Nanobody variants against an SH3b domain-containing protein

The surface this nanobody covers is a patch of largely hydrophobic strands bordered by two loops, one rich in small polar residues and the other bearing an arginine. It belongs to an SH3b domain-containing protein from Aurantimonadaceae, and the sequence shown may be a single domain. Every structure and effect on binding here is computed rather than measured, reflecting how a structure prediction model judges the interface.

Target sequence: MIRSLILCAATLAALATPATAAEVCGLDPNGDNYLAVREGPGSRFPELTRLGPSTYVDIIDVNASSTWFRVVAEGEPTGWVSARYTCR

Starting nanobody: QVQLVESGGGLVQAGGSLRLSCAASGFSFSNRIVGWYRQAPGKQRELVAALAQFDWAGQADFVEGRFTISRGNAKNTVYLQMNSLSVEDTAVYYCATIDPGEDDDEFAYWGQGTQVTVSS

Predicted starting complex, target first:
Amino acid sequence: MIRSLILCAATLAALATPATAAEVCGLDPNGDNYLAVREGPGSRFPELTRLGPSTYVDIIDVNASSTWFRVVAEGEPTGWVSARYTCR
Amino acid sequence: QVQLVESGGGLVQAGGSLRLSCAASGFSFSNRIVGWYRQAPGKQRELVAALAQFDWAGQADFVEGRFTISRGNAKNTVYLQMNSLSVEDTAVYYCATIDPGEDDDEFAYWGQGTQVTVSS
Repeated sequence: MIRSLILCAATLAALATPATAAEVCGLDPNGDNYLAVREGPGSRFPELTRLGPSTYVDIIDVNASSTWFRVVAEGEPTGWVSARYTCR
Repeated sequence: QVQLVESGGGLVQAGGSLRLSCAASGFSFSNRIVGWYRQAPGKQRELVAALAQFDWAGQADFVEGRFTISRGNAKNTVYLQMNSLSVEDTAVYYCATIDPGEDDDEFAYWGQGTQVTVSS
């Protein structure tokens, strides 16, 4: 049984906005061994979720000072992480 | 021993373009955040644009897409291409960088600046 397709999302991807595959890195295993995902680009914004080491993310945006990335991770809300904990 | 030297400033008519260069010695720009800031007389220094890892680039809202920051290949150079300049863009322009792991408020190394003057 095949379900109806919802086609609304294709228009946002059509402008060839580049994404960058990366992974969470550089976390302190003896400290906070997670990377917070936040509602906005800054440590003052509320935390949405936490990513563990080596979690794959796609980078889709950057803040003005280039210190925060907006990322997508499978099964997680889209949000902002500190750029310093992203590696190729 | 880290030094940053800006160049490419000068006098330009409104609507014109300039390309600023920032040359580094003592380190590589390859995985550093590099920002361009400006300061007009009597005003606070303000962020213009910044280049992150993986060649992502941010810019201030007032830039409105007119400026493009890019990384030079093996030259340890970063450029700021400035298009559609107006009198409000007149300022001393500085490049700056931080080490990875610094907060976004703590740019550690600054150049001496290059003057950009836009005449009407």

Each design makes replacements in the template, the best nanobody so far.

F54I, in CDR2, is predicted to weaken binding greatly. The binder's Phe54 lies against target residues Thr20, Ala22, Ile59, Phe69 and Thr86 through Arg88, whereas isoleucine leaves the model without a reliable complex. A smaller, branched side chain probably cannot cover the same broad surface.

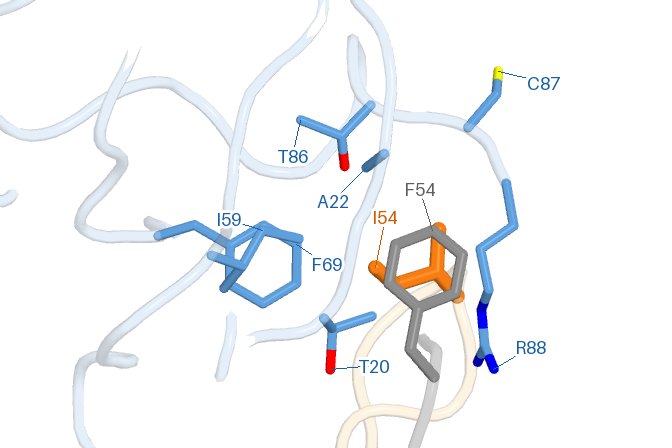
F54I, with the old side chain in gray, the new in orange, and target residues including Ile59, Phe69 and Cys87 in blue. The close-ups each come from a single predicted structure, whose polar contacts are dashed; the discussion ignores those that don't recur across predictions.

G58S, also in CDR2, makes the nanobody far less likely to bind, by the model. The backbone of Gly58 hydrogen bonds to target Ser66, and the serine variant cannot be placed with confidence. That bond may depend on a close approach or a backbone shape that suits glycine.

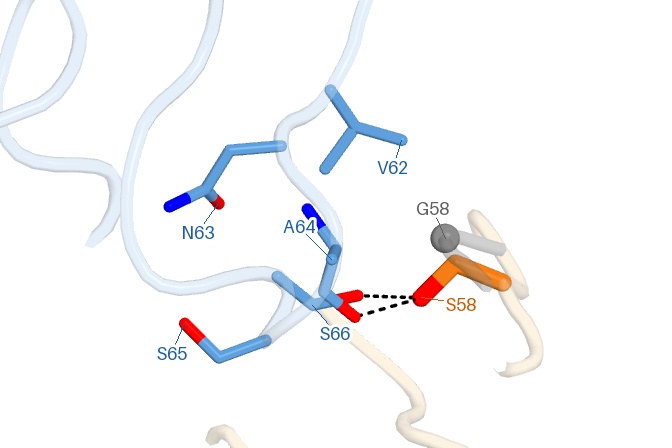
G58S beside target residues Val62 through Ser66.

The CDR2 replacement Q53S is expected to reduce affinity sharply. Gln53 hydrogen bonds to the backbone of target Ala83, which serine is probably too short to reach, and no dependable binding arrangement emerges.

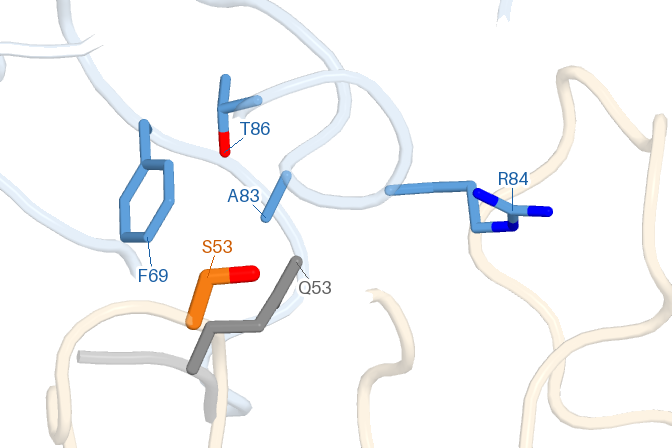
Q53S with target Phe69, Ala83, Arg84 and Thr86.

With G58Y, predicted binding is much weaker. A bulky ring now occupies the position whose backbone bonds to target Ser66, and the docking becomes uncertain. Since serine is also poorly tolerated, losing glycine may matter more than the size of its substitute.

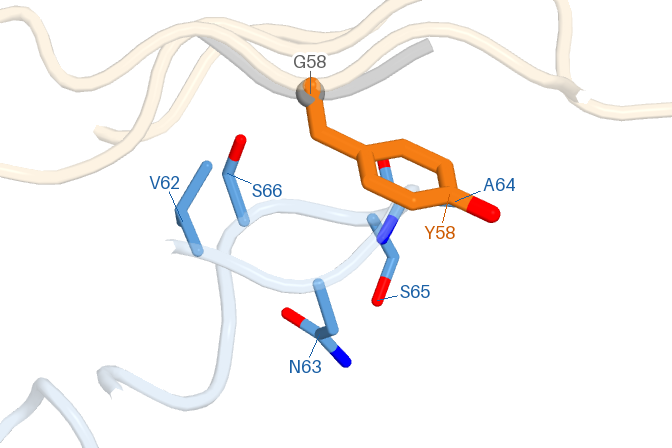
G58Y overlaid on the template's pose, near target Val62 through Ser66.

F54G is expected to reduce affinity greatly. It removes the ring that rests on target Ile59, Phe69 and their neighbours, and the model finds no convincing complex. As with isoleucine, lost hydrophobic packing is the likely cause.

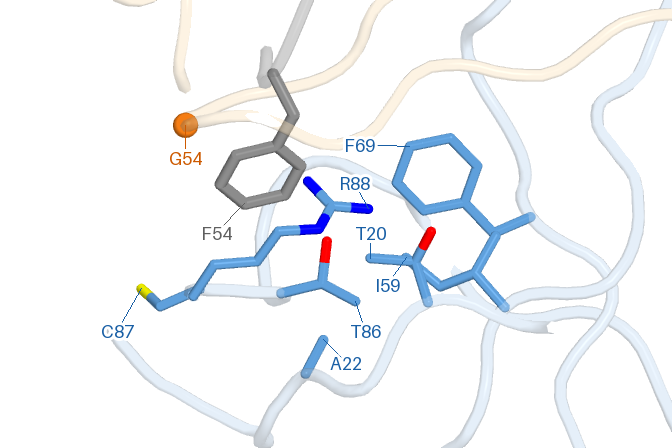
F54G amid target residues including Ile59, Phe69 and Cys87.

P100L, in CDR3, is predicted to strengthen binding. Pro100 has no consistent contact with the target, while leucine lies against target Ala83 and Arg84. Its longer reach plausibly lets it meet the alanine methyl group and the hydrocarbon part of the arginine. This design becomes the template.

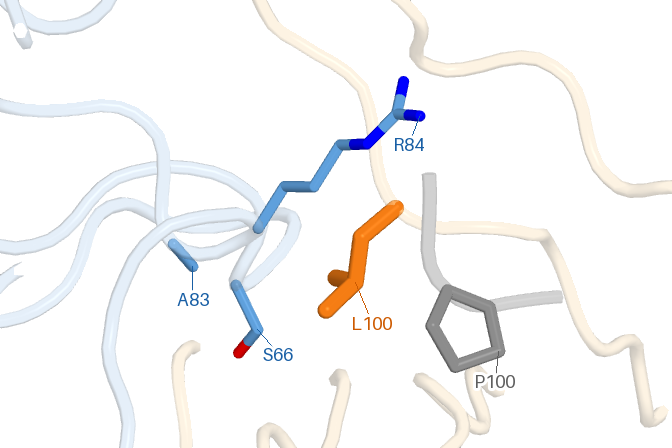
P100L with target Ser66, Ala83 and Arg84.

In CDR1, I33T is expected to enhance affinity. Ile33 rests on target Ser66 and Thr67. Threonine gives up the Thr67 contact but stays against Ser66 and hydrogen bonds to its backbone, suggesting that a hydroxyl suits this polar loop better than hydrocarbon alone. The template now carries I33T and P100L.

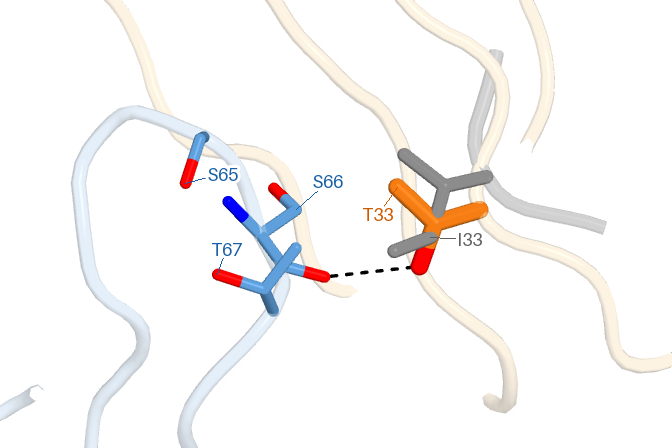
I33T beside target Ser65, Ser66 and Thr67.

Pairing L51D in CDR2 with F107N in CDR3 makes binding far less likely, by the model. Leu51 only grazes target Ser66 and Phe107 has no lasting target contact, yet the variant has no reliable placement. The contacts do not explain this. Either hydrophobic residue might support the nanobody's own structure.

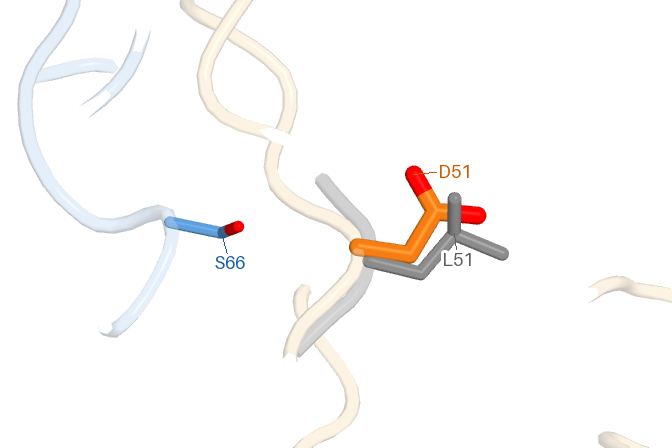
L51D overlaid on the template's pose, near target Ser66.

Q53L together with D105V in CDR3 is predicted to weaken binding. Leucine keeps Gln53's contact with target Phe69 but loses its hydrogen bonds to Thr86 and the Ala83 backbone. Valine drops Asp105's faint contact with target Thr67, and a backbone hydrogen bond between binder Gln59 and target Ala64 also disappears. Loss of the glutamine amide would fit the Q53S result, though the two replacements are not separated here.

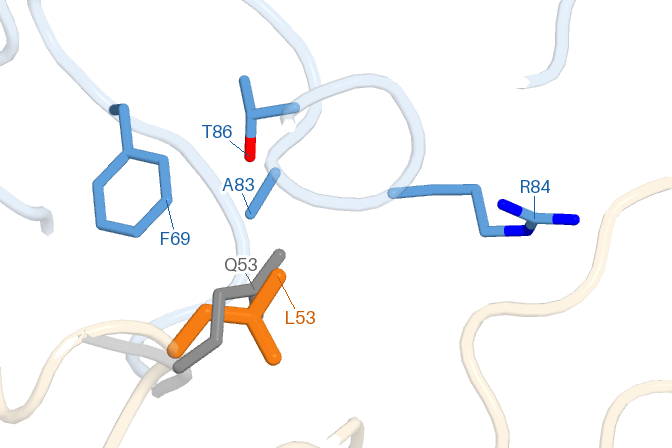
Q53L with target Phe69, Ala83, Arg84 and Thr86.

F54Y brings a large drop in expected affinity. Tyrosine keeps much of the phenylalanine's packing and adds hydrogen bonds to the backbone of target Thr86 and Cys87, but no longer meets Ala22. Fitting a hydroxyl into this site, and stripping it of water, may cost more than the new bonds return.

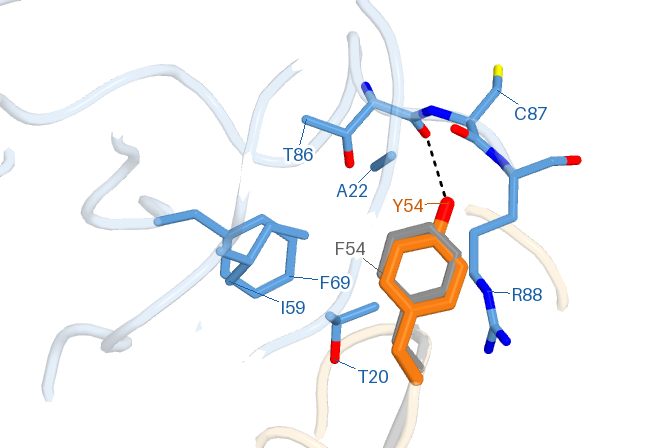
F54Y among target residues including Ala22, Phe69, Thr86 and Cys87.

A57N, in CDR2, is predicted to weaken binding substantially. Alanine and asparagine both merely brush target Val62 and Ser66, so direct contacts explain little. The backbone bond from binder Gln59 to target Ala64 is lost, which may reflect a shift in CDR2.

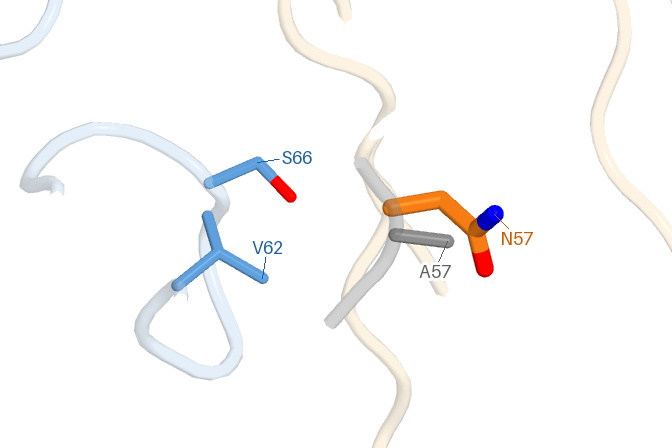
A57N near target Val62 and Ser66.

The G58E design is less likely to bind, by the model. Glutamate trades the backbone bond to target Ser66 for contact with Val62 and Ala64, and brings its negative charge near target Asp61. Binder Thr33 and Phe107 gain contact with target Thr67, while binder Leu47 and Gln59 lose their hold on Ala64. The new packing may explain why the penalty is milder than for serine or tyrosine.

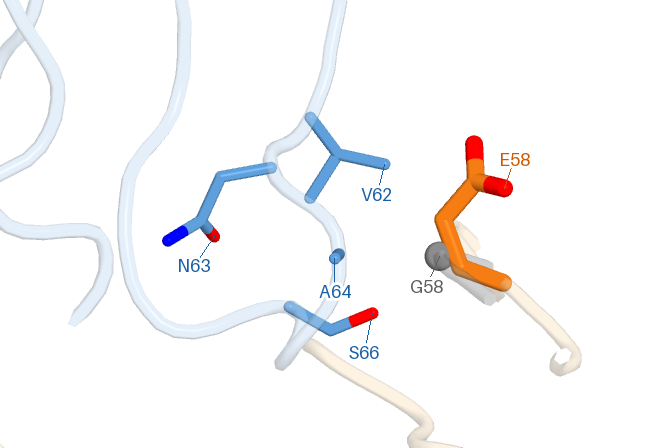
G58E with target Val62, Asn63, Ala64 and Ser66.

G58L is expected to reduce affinity severely. Where glycine allows the backbone bond to target Ser66, leucine yields no trustworthy complex. Small polar, aromatic, acidic and aliphatic side chains all fall short here, pointing to a need for glycine itself.

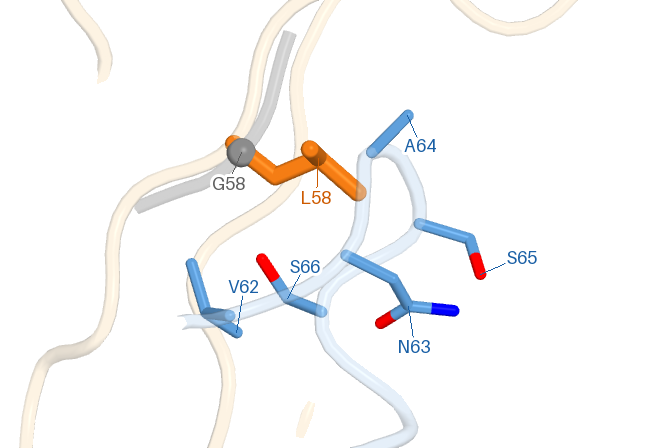
G58L overlaid on the template's pose, near target Val62 through Ser66.

With A50M in CDR2, the model finds binding much less likely. Ala50 sits against target Ser65 and bonds through its backbone to Ser66. The methionine variant has no well-defined position on the target, perhaps because a long side chain prevents so close an approach.

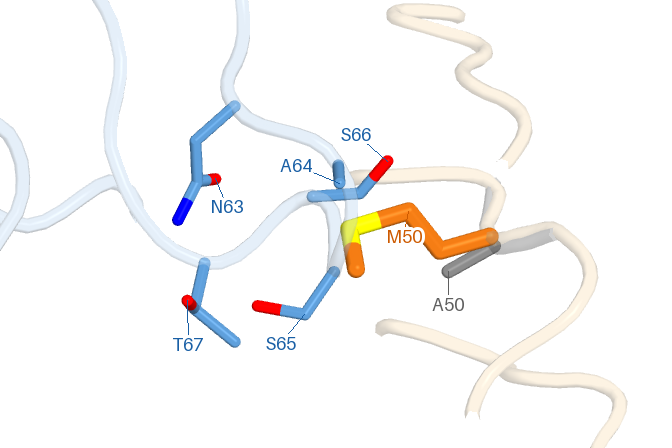
A50M overlaid on the template's pose, near target Asn63 through Thr67.

Combining F29I in CDR1 with G101R in CDR3 is predicted to strengthen binding. Neither position holds a steady target contact in the template or the variant. The gains appear elsewhere in CDR3: the backbone of Asp104 hydrogen bonds to target Arg84, and Asp105 forms a salt bridge with that arginine and a hydrogen bond to target Ser82. The loop may settle differently, but neither replacement can be credited alone. Both enter the template.

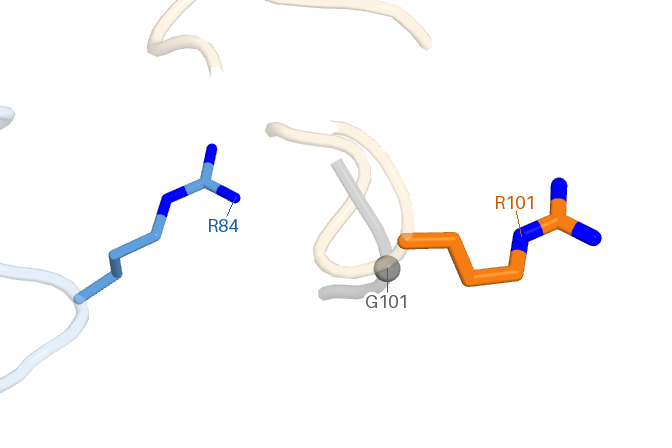
G101R with target Arg84.

A50S with W56Y, both in CDR2, is expected to reduce affinity greatly. Serine keeps the contact with target Ser65 and adds hydrogen bonds along the backbone from Ala64 to Ser66. Trp56 bonds to target Thr20 and covers Ile59 through Val62 and Phe69. Tyrosine retains much of this and bonds to the backbone of target Pro18 and Ile59, but loses Ile60 and Asp61. The bond between binder Gln59 and target Ala64 also goes. The added polar contacts apparently cannot offset these losses, though either replacement could be responsible.

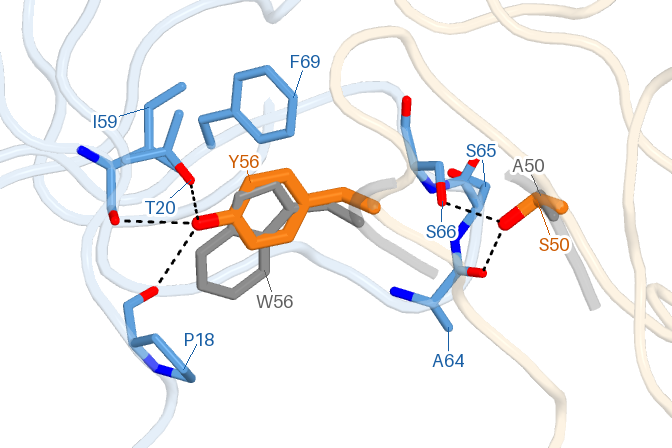
W56Y and A50S with target residues including Thr20, Ile59, Ser66 and Phe69.

The best design overall carries F29I, I33T, P100L and G101R. Its interface is modelled with confidence, and it is predicted to bind far better than the starting nanobody.

Final nanobody: QVQLVESGGGLVQAGGSLRLSCAASGFSISNRTVGWYRQAPGKQRELVAALAQFDWAGQADFVEGRFTISRGNAKNTVYLQMNSLSVEDTAVYYCATIDLREDDDEFAYWGQGTQVTVSS

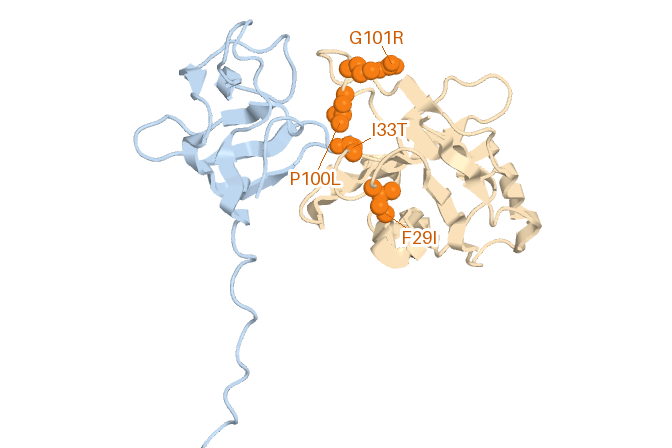
The final complex, with the target in pale blue, the binder in pale orange and side chains that differ from the start as orange spheres.

The predictions favor a binder anchored by CDR2, with phenylalanine at 54 on the hydrophobic surface around target Ile59 and Phe69. Tryptophan at 56 shares that surface and appears worth keeping, though it is changed only as part of a pair. Glutamine at 53 supplies a long polar side chain that reaches target Ala83 and Thr86. Along the target loop from Ala64 to Thr67, the model prefers small binder residues: threonine at 33, alanine at 50 and 57, and glycine at 58, with the backbone bond from Gln59 intact. Around target Arg84, it favors leucine at 100 and a CDR3 arrangement that lets Asp105 form a salt bridge.

The predictions argue against a side chain at 58, bulk at 50, a smaller or hydroxyl-bearing residue at 54, loss of the amide at 53, and making 51 and 107 polar together. Extra hydrogen bonds do not by themselves improve predicted binding, particularly when they come at the expense of the aromatic packing of CDR2.